# Mutating a minibinder against the DNA polymerase V autoproteolytic subunit

The target is the autoproteolytic subunit of bacterial translesion error-prone DNA polymerase V.

Target sequence: MSCTILGPLSSSCVTLPFYSFRVPAGFPSPAQDHIEAEISLDELLDLRAPHMYLVRISGDSMIDAGLFDGDLAIVNKAMEGRPGLIVIAALNGDTLVKRLAKEGEQIILRAENEAYAPRYVLEGDELLIWGVVTHSVHCHAPG

Starting binder: SDREVMVEFLIAFGGMSYEEAEEIARRLIRAIANGDTPEEIKEEFKEYSREVRAIVMAFAKQLQ

Co-folded model of the target and the binder:
Amino acid sequence: MSCTILGPLSSSCVTLPFYSFRVPAGFPSPAQDHIEAEISLDELLDLRAPHMYLVRISGDSMIDAGLFDGDLAIVNKAMEGRPGLIVIAALNGDTLVKRLAKEGEQIILRAENEAYAPRYVLEGDELLIWGVVTHSVHCHAPG
Amino acid sequence: SDREVMVEFLIAFGGMSYEEAEEIARRLIRAIANGDTPEEIKEEFKEYSREVRAIVMAFAKQLQ
């Protein structure tokens, strides 16, 4: 299972209308007559930071986390990898996308697919974390 | 380009200056064009840090 590192994100001036449904309960007051806003994807996804880059996902080892073959993953290379986060890592020269976990002192790289066994990071392994996956883009329509 | 992304990773994770990162990328591209094996590439870059070597090997696979 691998991924392809594509590169940094460029700035975009594109905004899109954002429509939200009114939640029936608990609103403190009626909002303005418009529940619409225009939103910048750069702001929504925090893409302006120089630490963000794109990765193309290959294979199916992360499908239970909503990362599918062919998806783009948005990665923050300055974010510290902690247990529970999905990371881009180099393990013994192989670039991987996995969920980072820790049991006691044991570092584990978990697939999010039951068909794949977890990878225990053992003495002698070289593990380098190259960032944390914050968002992904999945295309449901042919482009 | 893969070259530009590799340079960025070498600076960010490898502790390289821009000029050092460009030279490393150039050497890797030359090694691939020469048909060097992964083992030959590992040997050529063995003197670099762990992070630099990992970046070199990752991009060697990506560049084919």

All structures and outcomes here are computed predictions, and none has been checked by experiment.

## Round 1: A12D/M16L

The predicted effect of A12D/M16L is to strengthen binding. In helix 1, binder A12 only rests against target K77, whereas the negatively charged D12 forms a salt bridge with it. Binder loop position 16 makes no steady contact either way, and binder K61 loses its hydrogen bond to the target G93 backbone. The new charge pair is the likeliest benefit, though it is not tested alone. This variant becomes the incumbent.

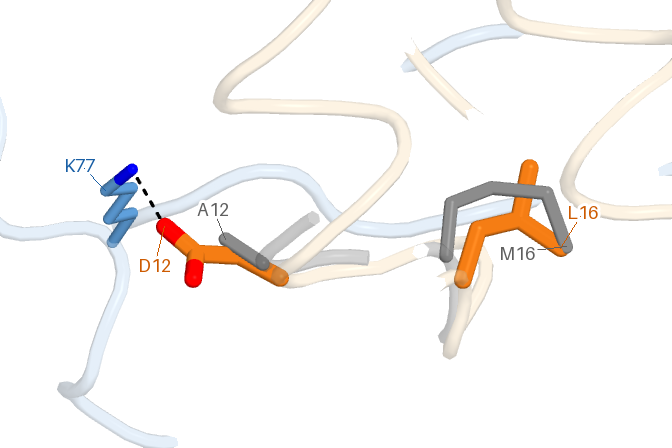
A12D/M16L and target K77, with old side chains gray, new ones orange and target residues blue. Only one of the repeated predictions is pictured each time, with dashes for its possible hydrogen bonds; the text follows the consensus of the predictions, so the two can differ.

## Round 2: F9M/E51L/R53H/K61R

The modelled interface after F9M/E51L/R53H/K61R is plausibly far less stable. In the incumbent, F9 sits against target I5, Y53 and W130, and E51 against target L128, while binder R53 and K61 pair with target E126 and D94. The variant cannot be placed reliably, perhaps because it gives up an aromatic ring and disturbs charge pairs at once. The incumbent stays.

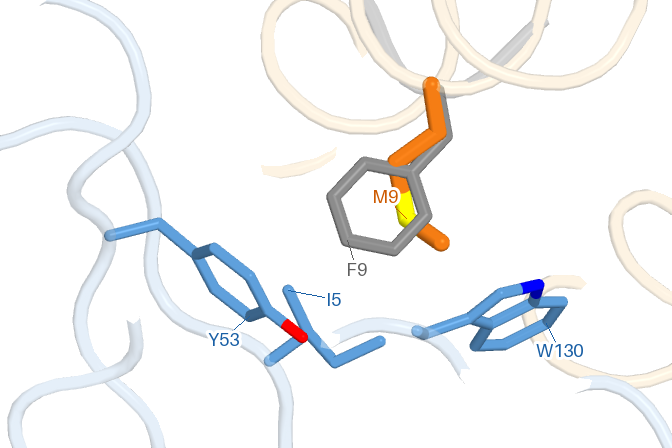
F9M overlaid on the earlier pose, beside target I5, Y53 and W130.

## Round 3: F13N/F59W

With F13N/F59W, predicted binding weakens. Binder F13 lies against target K77 and W130; the smaller, polar N13 hydrogen-bonds to the lysine but leaves the tryptophan. Binder W59 keeps the contact with target I5. Target K77 gains a contact with binder F9 but loses a salt bridge with binder E8. A hydrogen bond may be poor compensation for lost aromatic packing. Neither mutation is kept.

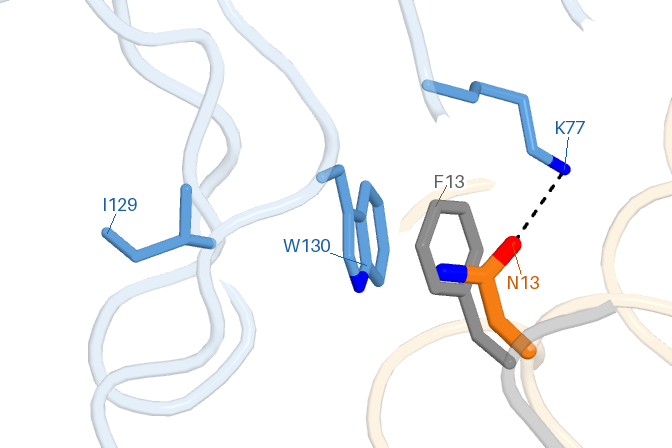
F13N with target K77, I129 and W130.

## Round 4: E8F/D12M

E8F/D12M sharply lowers predicted affinity relative to the incumbent. Binder E8 and D12 both form salt bridges with target K77, which neither uncharged replacement can do. No dependable bound structure emerges, plausibly because the lysine loses both acidic partners. The pair is dropped.

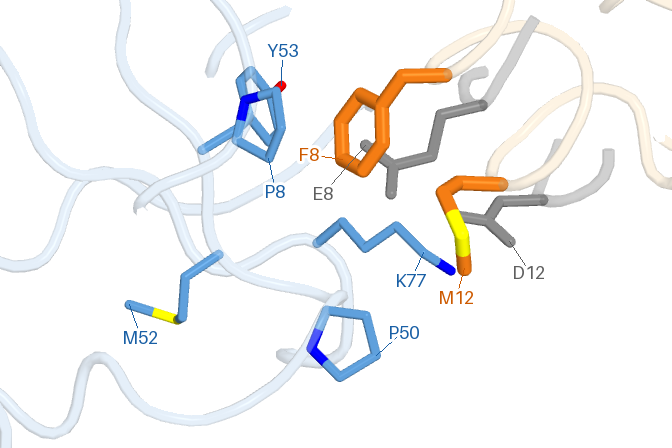
E8F/D12M with target P8, Y53 and K77.

## Round 5: F9Y/Q62V

With F9Y/Q62V applied, binding is expected to be greatly reduced. Tyrosine adds a hydroxyl where binder F9 meets the largely nonpolar target I5, Y53 and W130. In helix 4, binder Q62 touches target T4 and I5 and hydrogen-bonds to the latter's backbone, which a valine side chain cannot do. Either change could be responsible, since the variant's placement is uncertain. The incumbent stands.

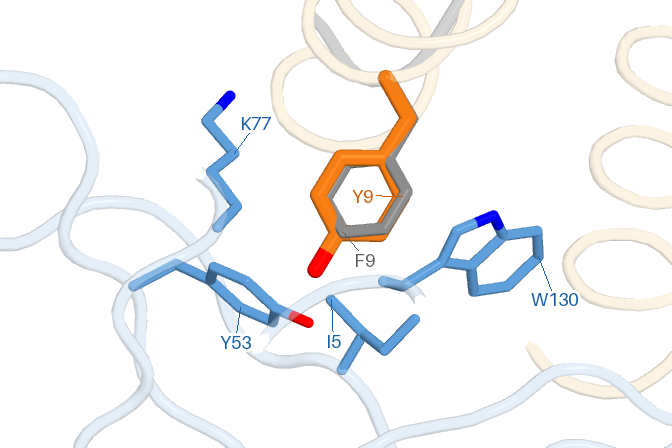
F9Y overlaid on the earlier pose, with target I5, Y53, K77 and W130.

## Round 6: F9I/F13Y

F9I/F13Y makes predicted binding much weaker. Both binder phenylalanines contact target W130; one becomes a branched aliphatic residue and the other gains a hydroxyl. This patch may prefer flat, nonpolar rings, although there is no trustworthy complex to inspect. Both mutations are discarded.

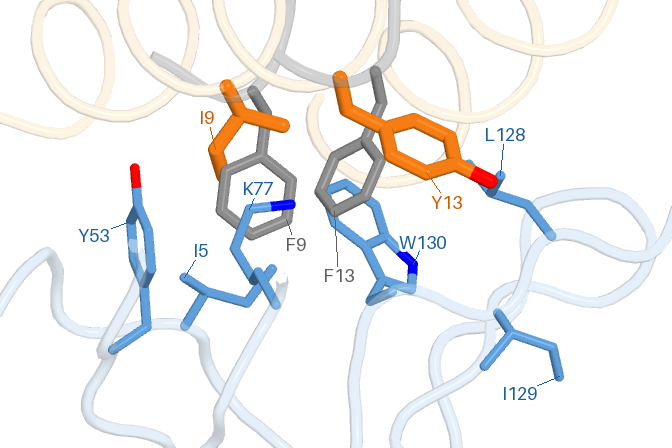
F9I/F13Y with target I5, Y53, K77 and W130.

## Round 7: F13W/A58L

The computed effect of F13W/A58L is to weaken binding severely. Binder F13 and A58 meet target W130 from helices 1 and 4, and both mutations add bulk. Crowding around that tryptophan could explain why the variant finds no convincing fit. The incumbent is unchanged.

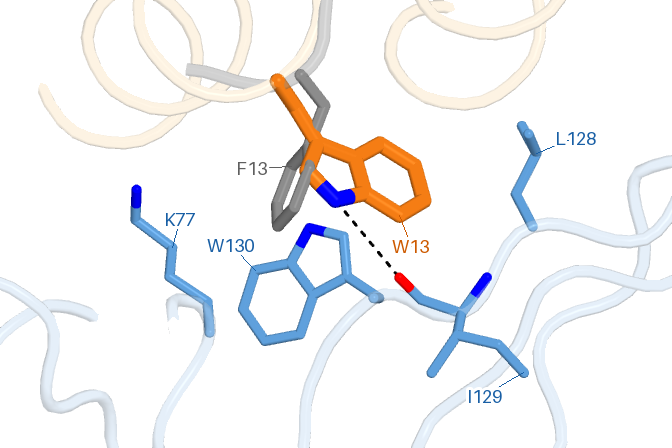
F13W with target K77, L128, I129 and W130.

## Round 8: R53P/M57F/F59Y

After R53P/M57F/F59Y, the predicted interface is far less stable. In the incumbent's helix 4, R53 pairs with target E126, M57 grazes target G93, and F59 leans on target I5. Proline removes the charge and may distort the helix, while the other mutations add bulk. The variant has no reliable placement and is set aside.

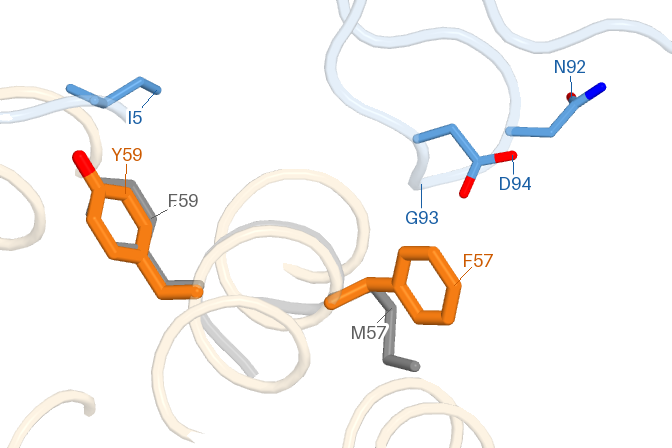
M57F/F59Y overlaid on the earlier pose, near target I5, N92, G93 and D94.

## Round 9: E4D/A54I/I55T

With E4D/A54I/I55T, modelled binding improves. Binder A54 touches target W130, whereas the larger I54 reaches target E126 and L128. Binder T55 keeps its predecessor's contact with target W130, and position 4 has no steady contact before or after. Binder R50 trades contact with target E126 for a hydrogen bond to the target L127 backbone, and binder F59 shifts from target I5 to W130. Helix 4 may now fit this strand better, but no single mutation can be credited. All three enter the incumbent.

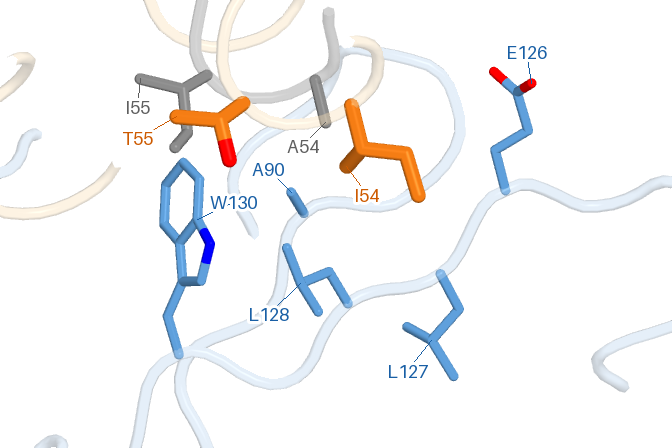
A54I/I55T with target E126, L127, L128 and W130.

## Round 10: E8Y/D12Y/I54H/F59Y

For E8Y/D12Y/I54H/F59Y, computed affinity falls far below the incumbent's. Tyrosines replace both acids paired with target K77, echoing round 4. More polar side chains also replace binder I54, against target E126 and L128, and binder F59, against target W130. The lost charges are one suspect, but the bound arrangement is unresolved. Nothing carries forward.

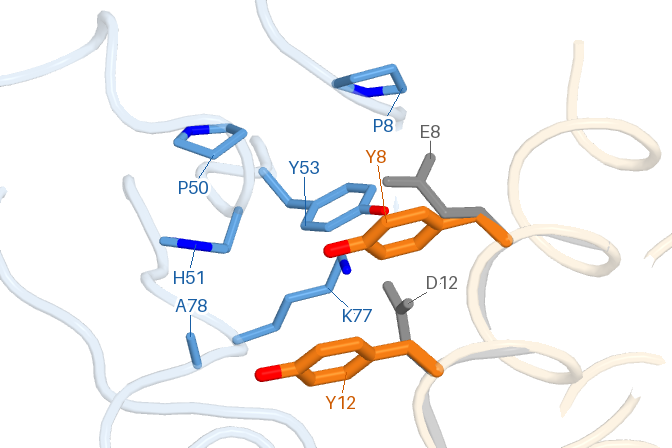
E8Y/D12Y overlaid on the earlier pose, with target P8, Y53 and K77.

## Round 11: E8D/A31M/T55I

With E8D/A31M/T55I in place, binding is predicted to be reduced. Binder E8 forms a salt bridge with target K77, but the shorter D8 hardly reaches it. Binder I55 touches target W130 as T55 does, yet binder F59 loses that contact, suggesting that position 55 influences how its neighbor sits. Binder position 31, in helix 2, makes no steady contact. The incumbent remains.

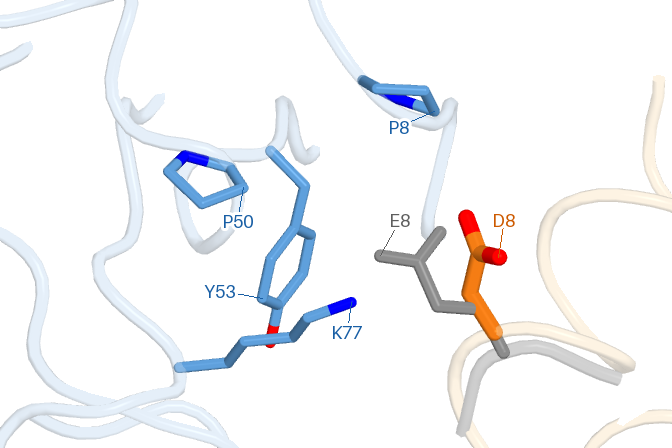
E8D with target P8, P50, Y53 and K77.

## Round 12: D12G/R50A

D12G/R50A makes modelled binding weaker. Binder G12 loses the salt bridge with target K77, and glycine also tends to destabilize helices. Binder A50 only brushes target E126, without R50's hydrogen bond to the target L127 backbone. A new contact between binder I54 and target A90 apparently cannot offset these losses, and the variant is dropped.

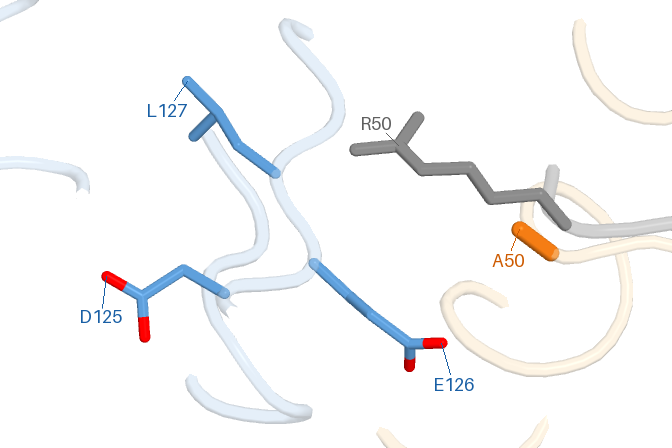
R50A with target D125, E126 and L127.

## Round 13: A31L/I32V/R50K/I54A

The expected effect of A31L/I32V/R50K/I54A is to weaken binding. Binder K50 keeps the positive charge but loses the hydrogen bond to target L127, and binder A54 only skims the surface where I54 sits against target E126 and L128. Binder T55 and F59 both leave target W130, with F59 returning to target I5. Binder positions 31 and 32 make no steady contact, so a looser helix 4 seems the likelier cause. The incumbent holds.

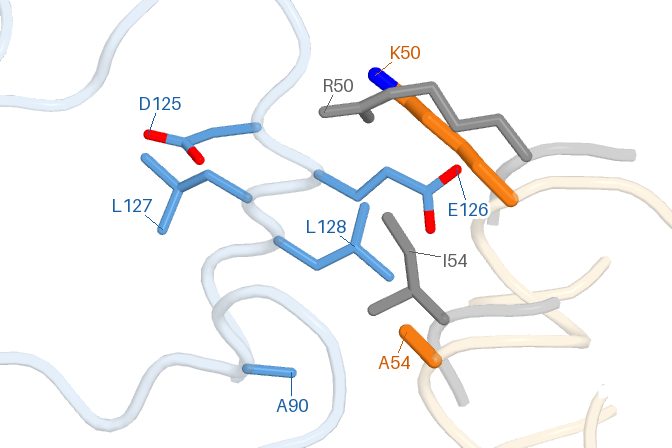
R50K/I54A with target A90, E126, L127 and L128.

## Round 14: V5N/F9L/A58E/Q62N

The computed interface after V5N/F9L/A58E/Q62N is plausibly much less stable. Binder V5, F9 and Q62 all touch target I5, and they respectively become polar, lose a ring and shorten. A58E puts a charge where alanine meets target W130. Without a credible complex, these possible costs cannot be separated. None of the mutations is kept.

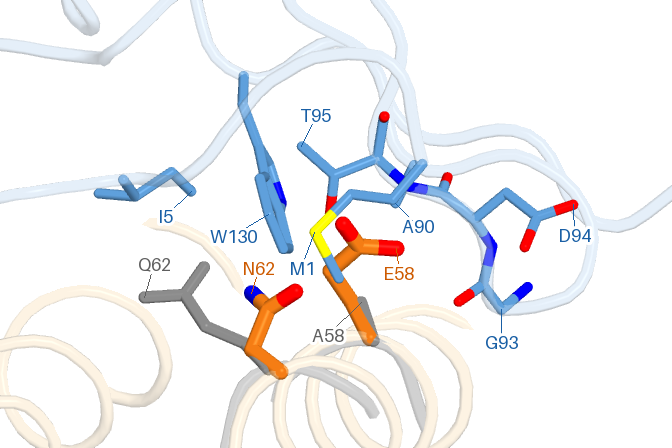
A58E/Q62N overlaid on the earlier pose, with target I5, D94 and W130.

## Round 15: E8V/F9Y/F59N/K61M

With E8V/F9Y/F59N/K61M, predicted binding weakens greatly. Binder positions 8 and 61 lose the charges that pair with target K77 and D94, and binder F9 and F59, both against target W130, become more polar. Disturbing charge pairs and nonpolar packing together may be why no clear binding mode appears. The incumbent stays.

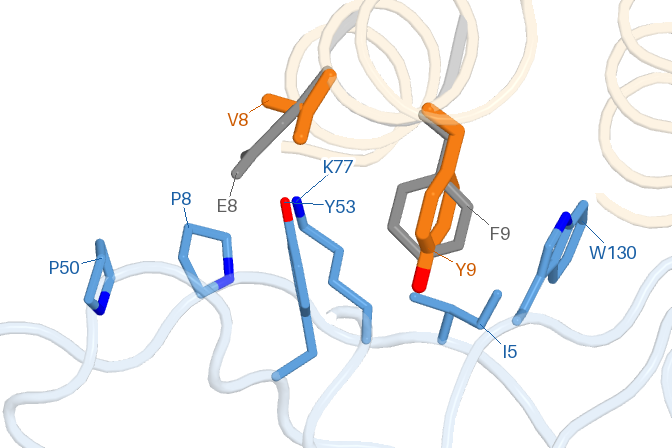
E8V/F9Y overlaid on the earlier pose, with target I5, Y53, K77 and W130.

## Round 16: D2M/V7T/E8D/A31M

D2M/V7T/E8D/A31M raises predicted affinity relative to the incumbent. Binder D2 grazes target I5, and M2 also grazes target L6. Binder D8 again gives up the salt bridge with target K77, and binder positions 7 and 31 make no steady contact. Binder R50 adds a hydrogen bond to the target D125 backbone, and binder F59 adds contact with target I5. Because E8D/A31M also appears in round 11, the difference presumably lies in D2M/V7T or in keeping T55; the mutated residues' own contacts explain little. This variant becomes the incumbent.

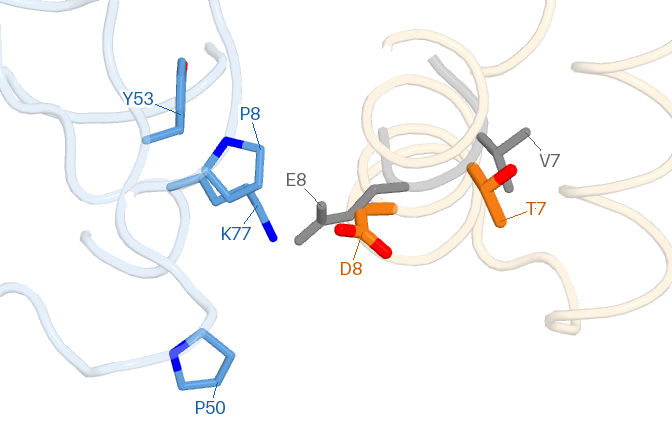
V7T/E8D with target P8, P50, Y53 and K77.

## Round 17: M2Y/A58L/K61R

With M2Y/A58L/K61R applied, binding is expected to be much reduced. In the incumbent, M2 is peripheral, A58 sits against target W130, and K61 touches target M1 and pairs with target D94. The variant cannot be positioned with confidence. Leucine may crowd the tryptophan, as suspected in round 7, but K61R also appears in round 2, and neither is isolated. The incumbent is retained.

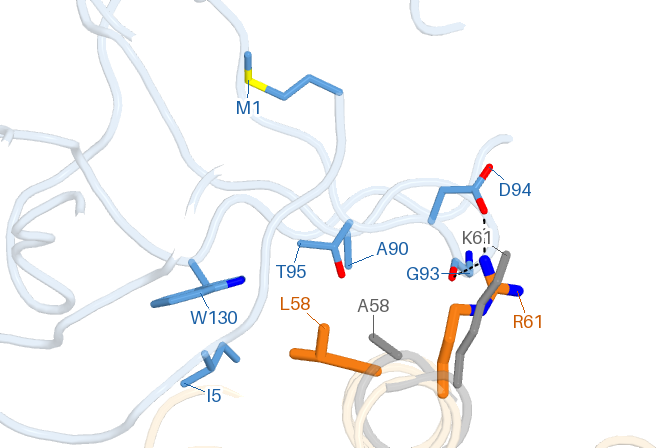
A58L/K61R with target M1, D94 and W130.

## What this target wants from a binder

The best design is the round 16 variant, which carries D2M/E4D/V7T/E8D/A12D/M16L/A31M/A54I/I55T. It is predicted to bind far better than the start, with a confidently modelled interface.

Final binder: SMRDVMTDFLIDFGGLSYEEAEEIARRLIRMIANGDTPEEIKEEFKEYSREVRITVMAFAKQLQ

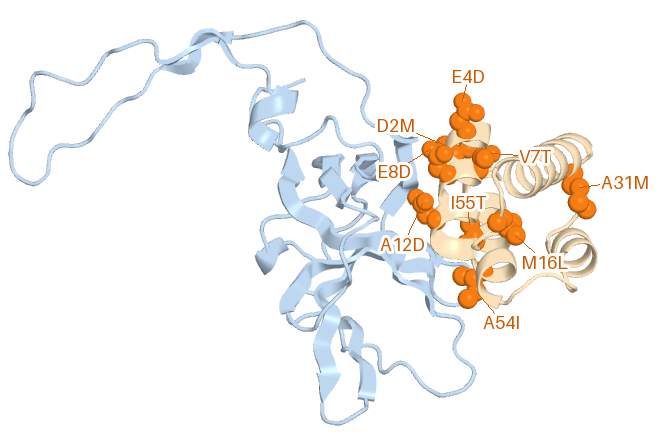
The final complex, with the target pale blue, the binder pale orange and side chains that differ from the start as orange spheres.

The predictions favor largely nonpolar cover for target W130 and I5, supplied by binder helices 1 and 4: phenylalanines at 9, 13 and 59, a small alanine at 58 and threonine at 55. Beside these, isoleucine at 54 reaches target E126 and L128.

Around that core they favor specific polar partners: an acid at binder position 12 for target K77, lysine at 61 for target D94, arginine at 50 for the backbone of target D125 and L127, and glutamine at 62 for the backbone of target I5. The salt bridge from binder position 8 appears dispensable while D12 remains.

They disfavor replacing the three phenylalanines, even with other aromatics, enlarging binder A58, or removing both acids near target K77. Every round changes several residues, so these preferences are inferred from combinations.